Researcher: What surface does this binder cover?

Modeller: On its target, an O-methyltransferase from Chloroflexota, it spans a helix near the N-terminus, a helix and loop further along, and a charged patch late in the chain. All structures and binding effects here come from computation, not experiment.

Researcher: The target is MDENIRTQIDQYISALYAPEDDALQQIRHAPQQHDMPAIAIAAHEGRLLQMLALSVNAKKIVEIGTLAGYSGTWLARMLPPGGVLYTVEKSSKHAEVARQSFEQAGLSNRVEVLQGDAHDILQKLAASGPYDFVFIDADKTAYAMYLNWAADNLRPGGMVAAHNALRGGRVLAPQSDDDRAMAAFNRVLAEHPQLESTIIAVGDGMAIGIKKR

The starting binder, a 71-residue miniprotein, is MIKKYTPVIKDKDGNLVAIQEFEYIEVDAAYRKAALDFDDPKIKEIEVYEDDKPISILYKKDDELYQKNLN

Co-folded model of the target and the binder:
Amino acid sequence: MDENIRTQIDQYISALYAPEDDALQQIRHAPQQHDMPAIAIAAHEGRLLQMLALSVNAKKIVEIGTLAGYSGTWLARMLPPGGVLYTVEKSSKHAEVARQSFEQAGLSNRVEVLQGDAHDILQKLAASGPYDFVFIDADKTAYAMYLNWAADNLRPGGMVAAHNALRGGRVLAPQSDDDRAMAAFNRVLAEHPQLESTIIAVGDGMAIGIKKR
Amino acid sequence: MIKKYTPVIKDKDGNLVAIQEFEYIEVDAAYRKAALDFDDPKIKEIEVYEDDKPISILYKKDDELYQKNLN
């Protein structure tokens, strides 16, 4: 499929199912106001995440990789009363931008931005588990570690989702460390003893795993 | 009229190294493609064009990716 035809289909889906309000538009543009790269997921991918989290009745969510808070906003908006999103971000600059984004979207009381090294923070979050939904969108070379943490800390029937599973098609012929890491991640996910899994071929690929009962 | 967005790879001296052959109809798709291209550690800077006009620069500093608008 022509990449621009795919883009037009994505725009069609977004217009119908993922319309952005002012808050989402502001968050999508916030990176450029702070010299951050404009690489948030697309609107239709944010809606897909929200639908996945709804399908497992998510109340406690962990996100690894916050950037400006765009995906986190989609996730936090589906939370029921008393639900929480923990979003983990290494950069103090990105974490502060994301906190402002969540406040502007009226989500400050539902979202905790945890700034620091993901390995250390995830160890602490394990004590507050189990979780219903985990979203991975961070450093690609660590994805297998994040997956194993999710598998250990999801409740039975909970879901892990990971963005950039296809690397623009480069998983078919990896050329970079990130391409090789994601190709390896896809194999680890496919063979993971605790998860039922697939890749949803939307955007740059949304890999998912459901924790076995 | 549909505007086209093109990532253009430059070296450290500002010289043209490569132009992506594909023209994107959505600017965020061009930004995402440019970000993927930075997997090559030799790439220092990518300008994104709207038609003939540069509108943004992506660059790395201390192994972190940054983006600046060119108004």
């Amino acid at each position: 499929m022509d990449e621009n035809i795919r883009t037009q289909i994505d725009q069609y889906i977004s217009a119908l199912y993922a319309p952005e309000d002012d808050a989402l538009q502001q968050i999508r543009h916030a990176p450029q106001q702070h010299d951050m790269p404009a690489i948030a997921i697309a609107a239709h991918e944010g809606r897909l995440l929200q639908m996945l989290a709804l399908s497992v009745n998510a109340k406690k969510i962990v996100e690894i990789g916050t950037l400006a808070g765009y995906s986190g906003t989609w996730l936090a908006r589906m939370l029921p009363p008393g639900g929480v999103l923990y979003t983990v971000e290494k950069s103090s600059k990105h974490a502060e931008v994301a906190r402002q984004s969540f406040e502007q979207a009226g989500l400050s009381n539902r979202v905790e931005v945890l700034q620091g090294d993901a390995h250390d923070i995830l160890q602490k979050l394990a004590a507050s588990g189990p979780y219903d939904f985990v979203f991975i969108d961070a450093d690609k070379t660590a994805y297998a570690m994040y997956l194993n943490w999710a598998a250990d800390n999801l409740r039975p029937g909970g879901m892990v989702a990971a963005h950039n599973a296809l690397r623009g098609g480069r998983v078919l012929a990896p050329q970079s460390d990130d391409d090789r890491a994601m190709a390896a991640f896809n194999r680890v996910l496919a063979e993971h003893p605790q998860l039922e899994s697939t890749i949803i071929a939307v955007g740059d690929g949304m890999a998912i795993g459901i924790k076995k009962r | 009229m549909i505007k086209k967005y093109t990532p253009v790879i430059k070296d450290k001296d500002g010289n043209l190294v490569a132009i992506q052959e594909f023209e994107y109809i959505e600017v965020d798709a061009a930004y995402r493609k440019a970000a993927l291209d930075f997997d090559d550690p030799k790439i220092k800077e990518i300008e994104v064009y709207e038609d003939d006009k540069p509108i943004s620069i992506l660059y790395k500093k201390d192994d972190e990716l940054y983006q600046k608008n060119l108004n």

Each trial mutates the best binder so far, the parent. First is A35E/L36V. A35 grazes target I39, while L36 lies against target R167 and hydrogen-bonds through its backbone to R170. Would this tighten or loosen the predicted grip?

Modeller: Loosen it, so the parent stays. The variant has no reliable pose. Glutamate may sit poorly beside hydrophobic target I39, and valine is shorter and less suited to helices.

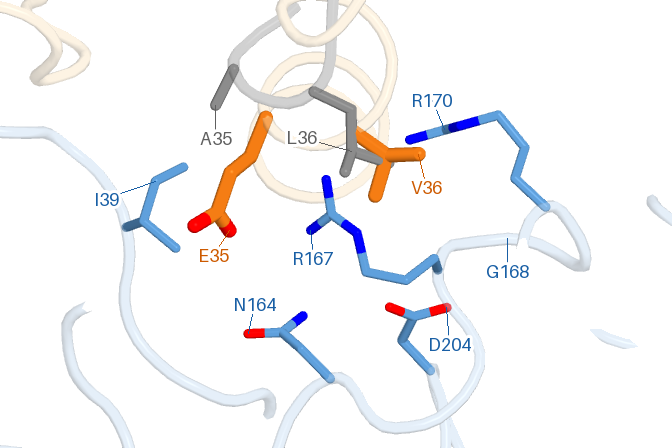
A35E/L36V near target I39, R167 and R170, with old side chains gray, new ones orange and target residues blue. These views use one predicted model apiece and draw its polar contacts as dashes; the description keeps to bonds found in a majority of the models.

Researcher: I25 contacts target N4, T7 and Q8, and Y31 rests on target A38. Is I25L/Y31D likely to gain or lose affinity?

Modeller: Likely to lose it, and the parent stands. Its placement is uncertain. Replacing a ring with a charge beside target A38 seems the harsher mutation, but neither is tested alone.

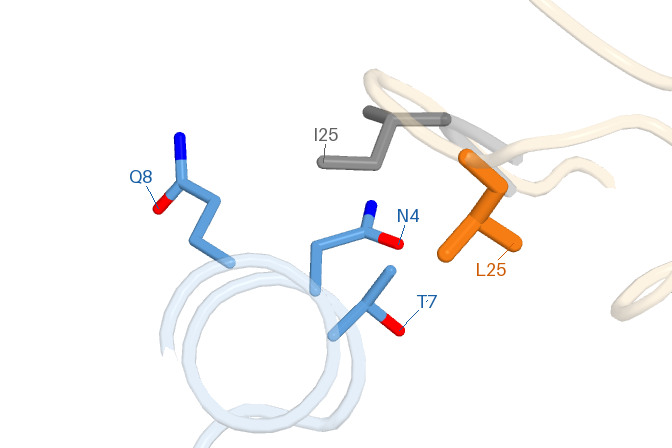
I25L, overlaid on the parent's pose, near target N4, T7 and Q8.

Researcher: F22 touches target E3 and N4, D28 forms a salt bridge with target R28, and Y66 meets target D35. Does F22T/D28E/Y66R at least match the parent?

Modeller: It roughly matches in prediction, without replacing it. T22 still touches target E3, E28 keeps the salt bridge, and R66 meets target D35. Preserving most contacts may explain the tie.

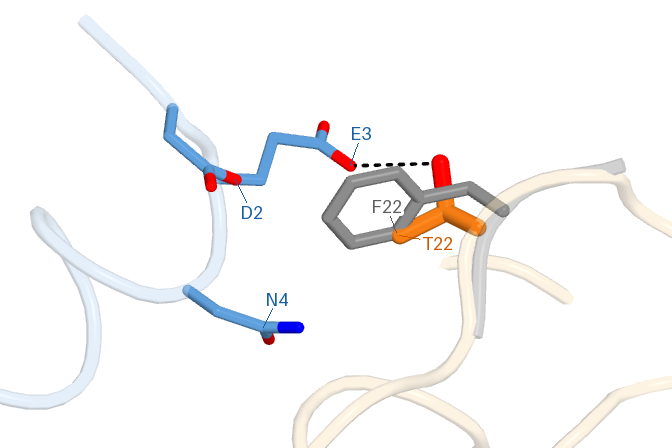
F22T near target D2, E3 and N4.

Researcher: I25Y/D28F changes the contact with target N4, T7 and Q8, and the partner of target R28. Beneficial, detrimental or neutral?

Modeller: Predicted beneficial, and it becomes the parent. F28 lies against target R28, H29 and A38, and binder R32 gains target I39, though it nears R28's like charge. Y25 keeps only target N4, and neighbouring binder residues lose contacts with that helix. The ring's broad packing may outweigh the lost salt bridge, though Y25 could contribute.

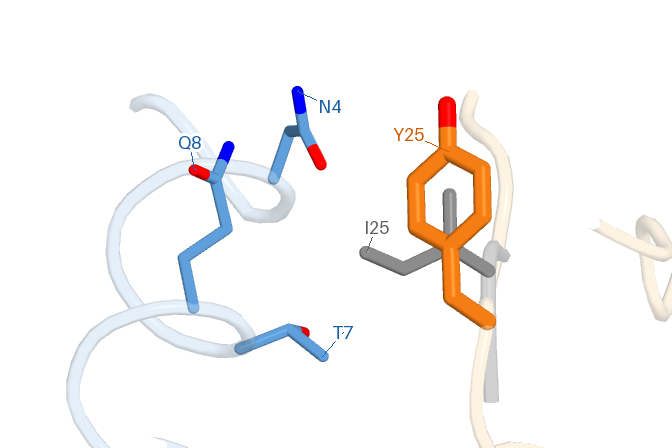
I25Y near target N4, T7 and Q8.

Researcher: Y31 rests on target A38. R32 touches target I39 and A42 and hydrogen-bonds to A40's backbone. Would Y31M/R32Y tighten or loosen the grip?

Modeller: Loosen it greatly, by prediction, so it is dropped. No dependable pose emerges. Tyrosine probably cannot reproduce arginine's reach to that backbone, and methionine lacks Y31's flat face.

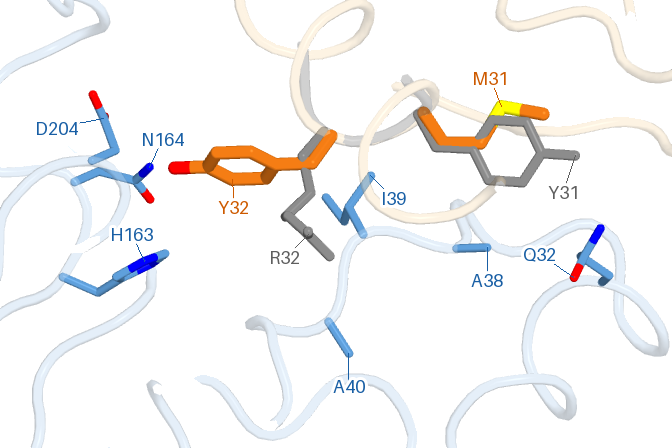
Y31M/R32Y, overlaid on the parent's pose, near target A38, I39 and A40.

Researcher: A35 touches target I39. D39 pairs with target R167 and R170 and hydrogen-bonds to S176. Q67 bonds to the target backbone at D35 and A38. Does A35G/D39L/Q67K gain or lose affinity?

Modeller: It likely loses a great deal, and the parent stays. Its position on the target is unresolved. Leucine cannot pair with arginines and glycine tends to destabilize helices, but any of the three could be responsible.

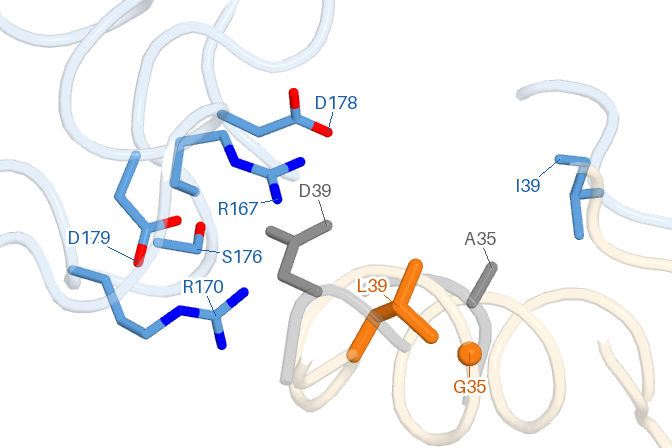
A35G/D39L, overlaid on the parent's pose, near target I39, R167 and R170.

Researcher: Y31H/D39P/N69S alters the contact with target A38, those salt bridges, and N69's hydrogen bond to target Q32. Does it hold level with the parent?

Modeller: No, it is predicted to fall far short and is discarded. There is no trustworthy pose. Proline removes the charge and may distort the binder's helix, though the other mutations cloud the cause.

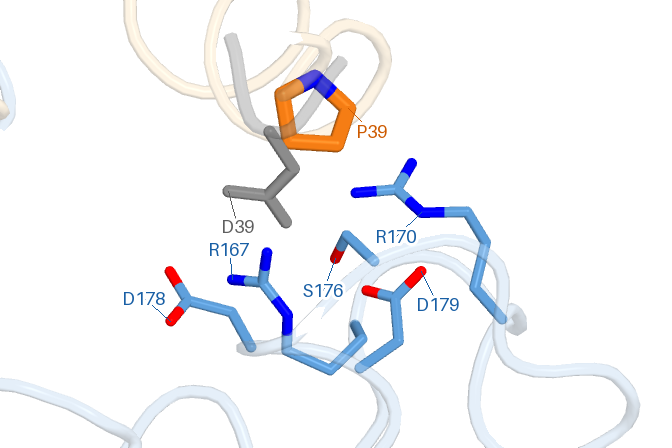
D39P, overlaid on the parent's pose, near target R167, R170 and S176.

Researcher: L36 lies against target R167, and Y66 now only brushes target D35, P37 and K93. How would you label L36M/Y66F?

Modeller: Beneficial in the model, so both carry forward. M36 keeps the backbone bond and packs against both target R167 and R170, while F66 settles on target D35. Flexible methionine may fit along the arginines' hydrocarbon stems, but its share is unknown.

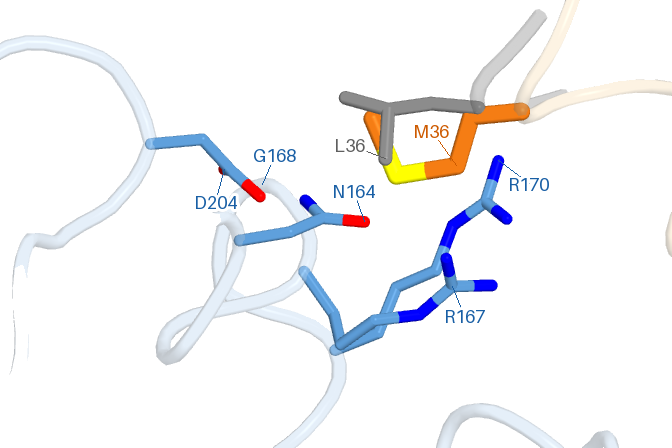
L36M near target N164, R167 and R170.

Researcher: E26 skims target Q11, and N69 hydrogen-bonds to target Q32. Tighter or looser with E26D/N69P?

Modeller: Predicted tighter, making it the new parent. D26 has no lasting contact, P69 hardly reaches target Q32, and binder F22 picks up target E3. These contacts don't readily explain the gain.

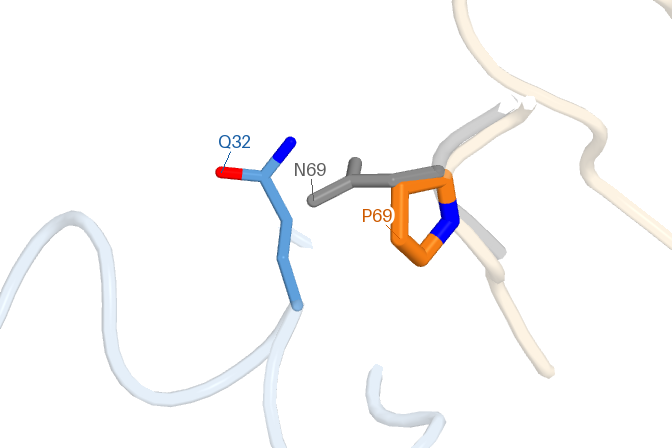
N69P near target Q32.

Researcher: Y31 touches target A38, L65 and Q67 rest on target P37, and Q67 bonds to A38's backbone. Gain or loss for Y31V/L65R/Q67W?

Modeller: A large expected loss, leaving the parent in place. The variant cannot be placed confidently. Valine shrinks a packing residue, arginine brings charge to a nonpolar contact, and tryptophan may crowd the target's loop.

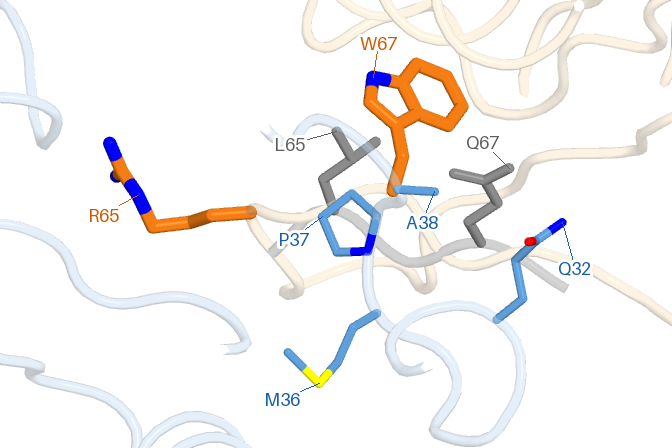
L65R/Q67W, overlaid on the parent's pose, near target Q32, P37 and A38.

Researcher: F28 covers target R28, H29 and A38, and F66 touches target D35. Is F28L/F66Y at least as good as the parent?

Modeller: No, its predicted binding is far weaker, so it is set aside. No clear pose forms. Y66 accompanies F28 in an earlier parent, so I suspect leucine, which offers neither a ring nor a salt bridge to target R28.

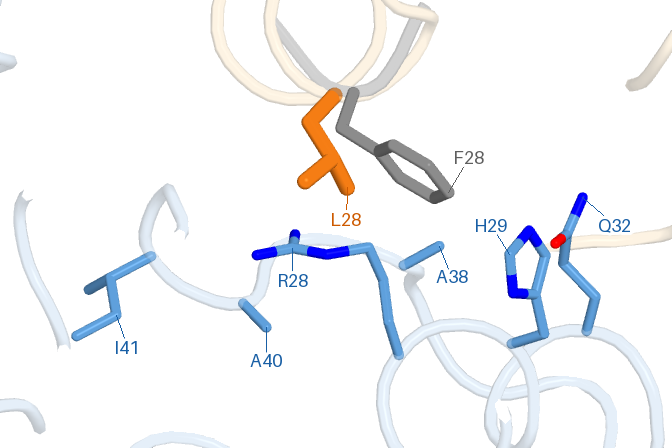
F28L, overlaid on the parent's pose, near target R28, H29 and A38.

Researcher: F22 touches target E3, A35 grazes target I39, and L65 rests on target P37. Which label fits F22W/A35S/L65K?

Modeller: Strongly detrimental, as computed, and the parent remains. W22 has no stable contact, S35 still grazes target I39, and K65 scarcely reaches target P37. Binder Y25 shifts to target T7 and Q8, while binder D39 loses its bonds to target R170 and S176. Weaker packing on P37 may let the binder slip.

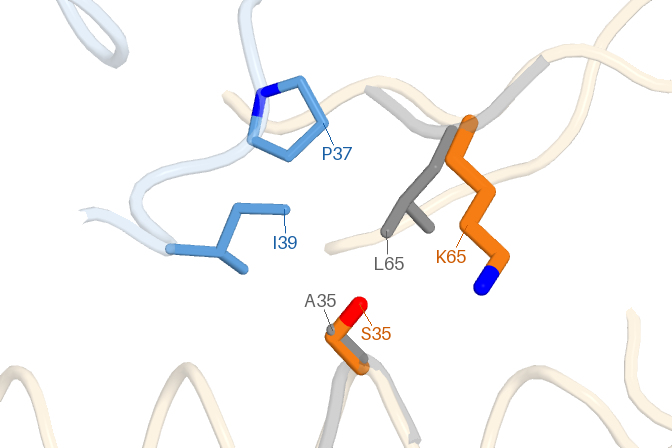
A35S/L65K near target P37 and I39.

Researcher: P7 and I9 make no steady target contact, while F66 touches target D35. Would P7A/I9L/F66H tighten or loosen the grip?

Modeller: Tighten it, the model suggests, and all three are kept. H66 hydrogen-bonds to target D35's side chain and backbone. Binder I2 gains target T7, and Y25 moves from target N4 to T7 and D10. Histidine plausibly helps by combining a ring with hydrogen bonding, though A7 and L9, still without contacts, could act through the fold.

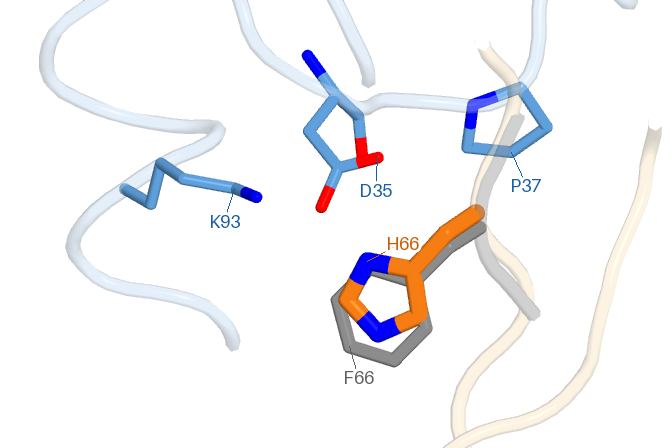
F66H near target D35, P37 and K93.

Researcher: Y25 now touches target T7, D10 and Q11, with hydrogen bonds to D10's backbone and S14. F28 still covers target R28, H29 and A38. Does Y25I/F28E gain or lose affinity?

Modeller: Likely a heavy loss, so the parent holds. The pose becomes uncertain. I25 and E28 are tolerated together in the third trial, but against a weaker parent. Here they remove rings the interface may have come to rely on.

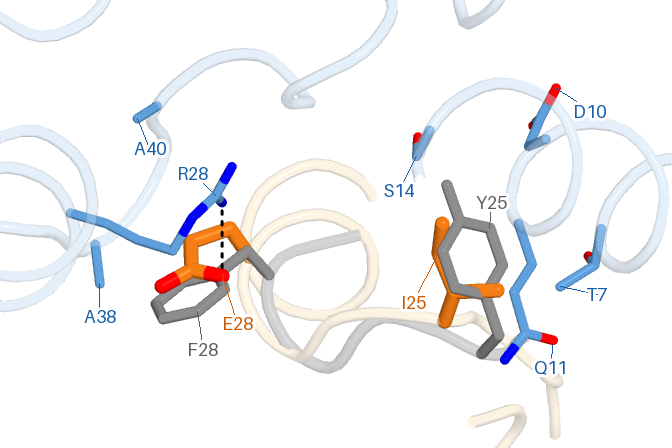
Y25I/F28E, overlaid on the parent's pose, near target T7, D10, R28 and A38.

Researcher: I2 touches target T7, E23 barely reaches it, and K44 has no regular target contact. Does I2M/E23N/K44L reach the parent's level?

Modeller: Yes, it is predicted about equal, and the parent is retained. M2 touches target N4 and T7, N23 brushes both, and L44 stays clear. Binder Y25 loses its bond to target S14, and binder R32 a salt bridge to target D204. Gains and losses may cancel.

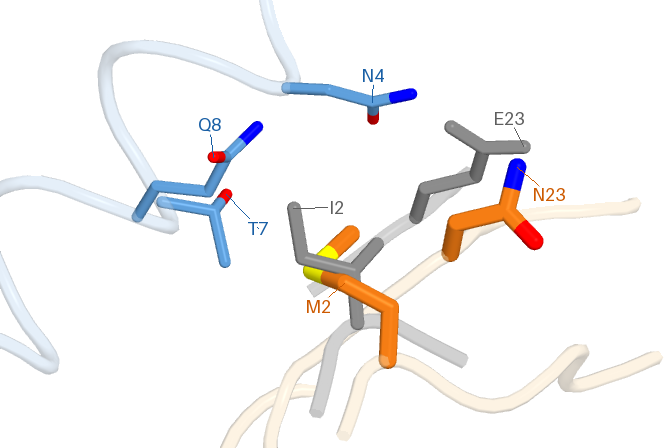
I2M/E23N near target N4, T7 and Q8.

Researcher: I2M/E23N/V27P pairs those mutations near target T7 with one at V27, which has no steady target contact. Your label?

Modeller: Predicted beneficial, and it becomes the parent. M2 touches target T7, N23 grazes it, and P27 makes no lasting contact. Binder Y25 gains target Q8 but loses packing on D10, and the bonds to target S14 and D204 go again. Proline may stabilize the start of the binder's helix, though the previous trial also differs by K44L.

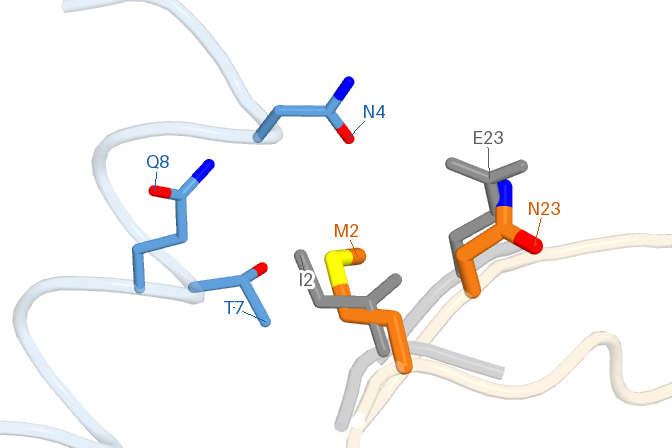
I2M/E23N near target N4, T7 and Q8.

Researcher: Which design is best overall?

Modeller: That one, with a confidently modelled interface and predicted binding far better than the start: MMKKYTAVLKDKDGNLVAIQEFNYYDPFAAYRKAAMDFDDPKIKEIEVYEDDKPISILYKKDDELHQKPLN

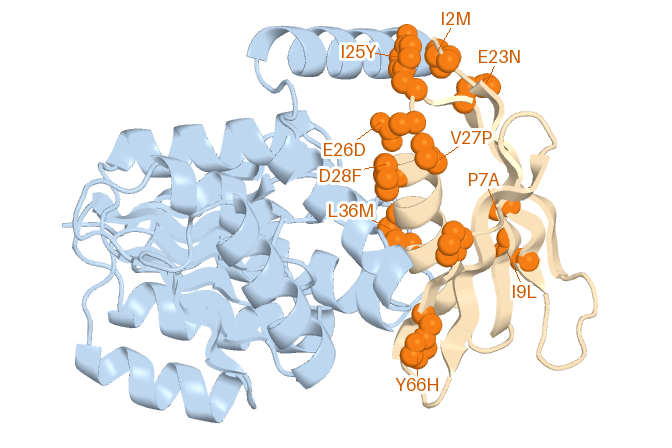
The final complex, target pale blue and binder pale orange, with side chains that differ from the start as orange spheres.

Researcher: What does this target want from a binder?

Modeller: Mutations come in groups, so individual preferences are inferred. The predictions favor aromatic rings at binder 25, against target T7, Q8 and Q11, and at 28, over target R28, H29 and A38. Along the target's loop, they favor binder Y31 on A38, R32 bonding to A40's backbone, a small A35 near I39, and hydrophobic L65 on P37. Polar partners fit there too, with binder H66 bonding to target D35 and Q67 to target Q32 and A38's backbone. Target R167 and R170 suit a flexible M36 and the acidic D37 and D39.

Binder positions 2, 22 and 23 appear more forgiving. The predictions argue against giving up the rings at 25, 28 or 31, removing the acid at 39, replacing Q67 with lysine or tryptophan, or putting a positive charge at 65.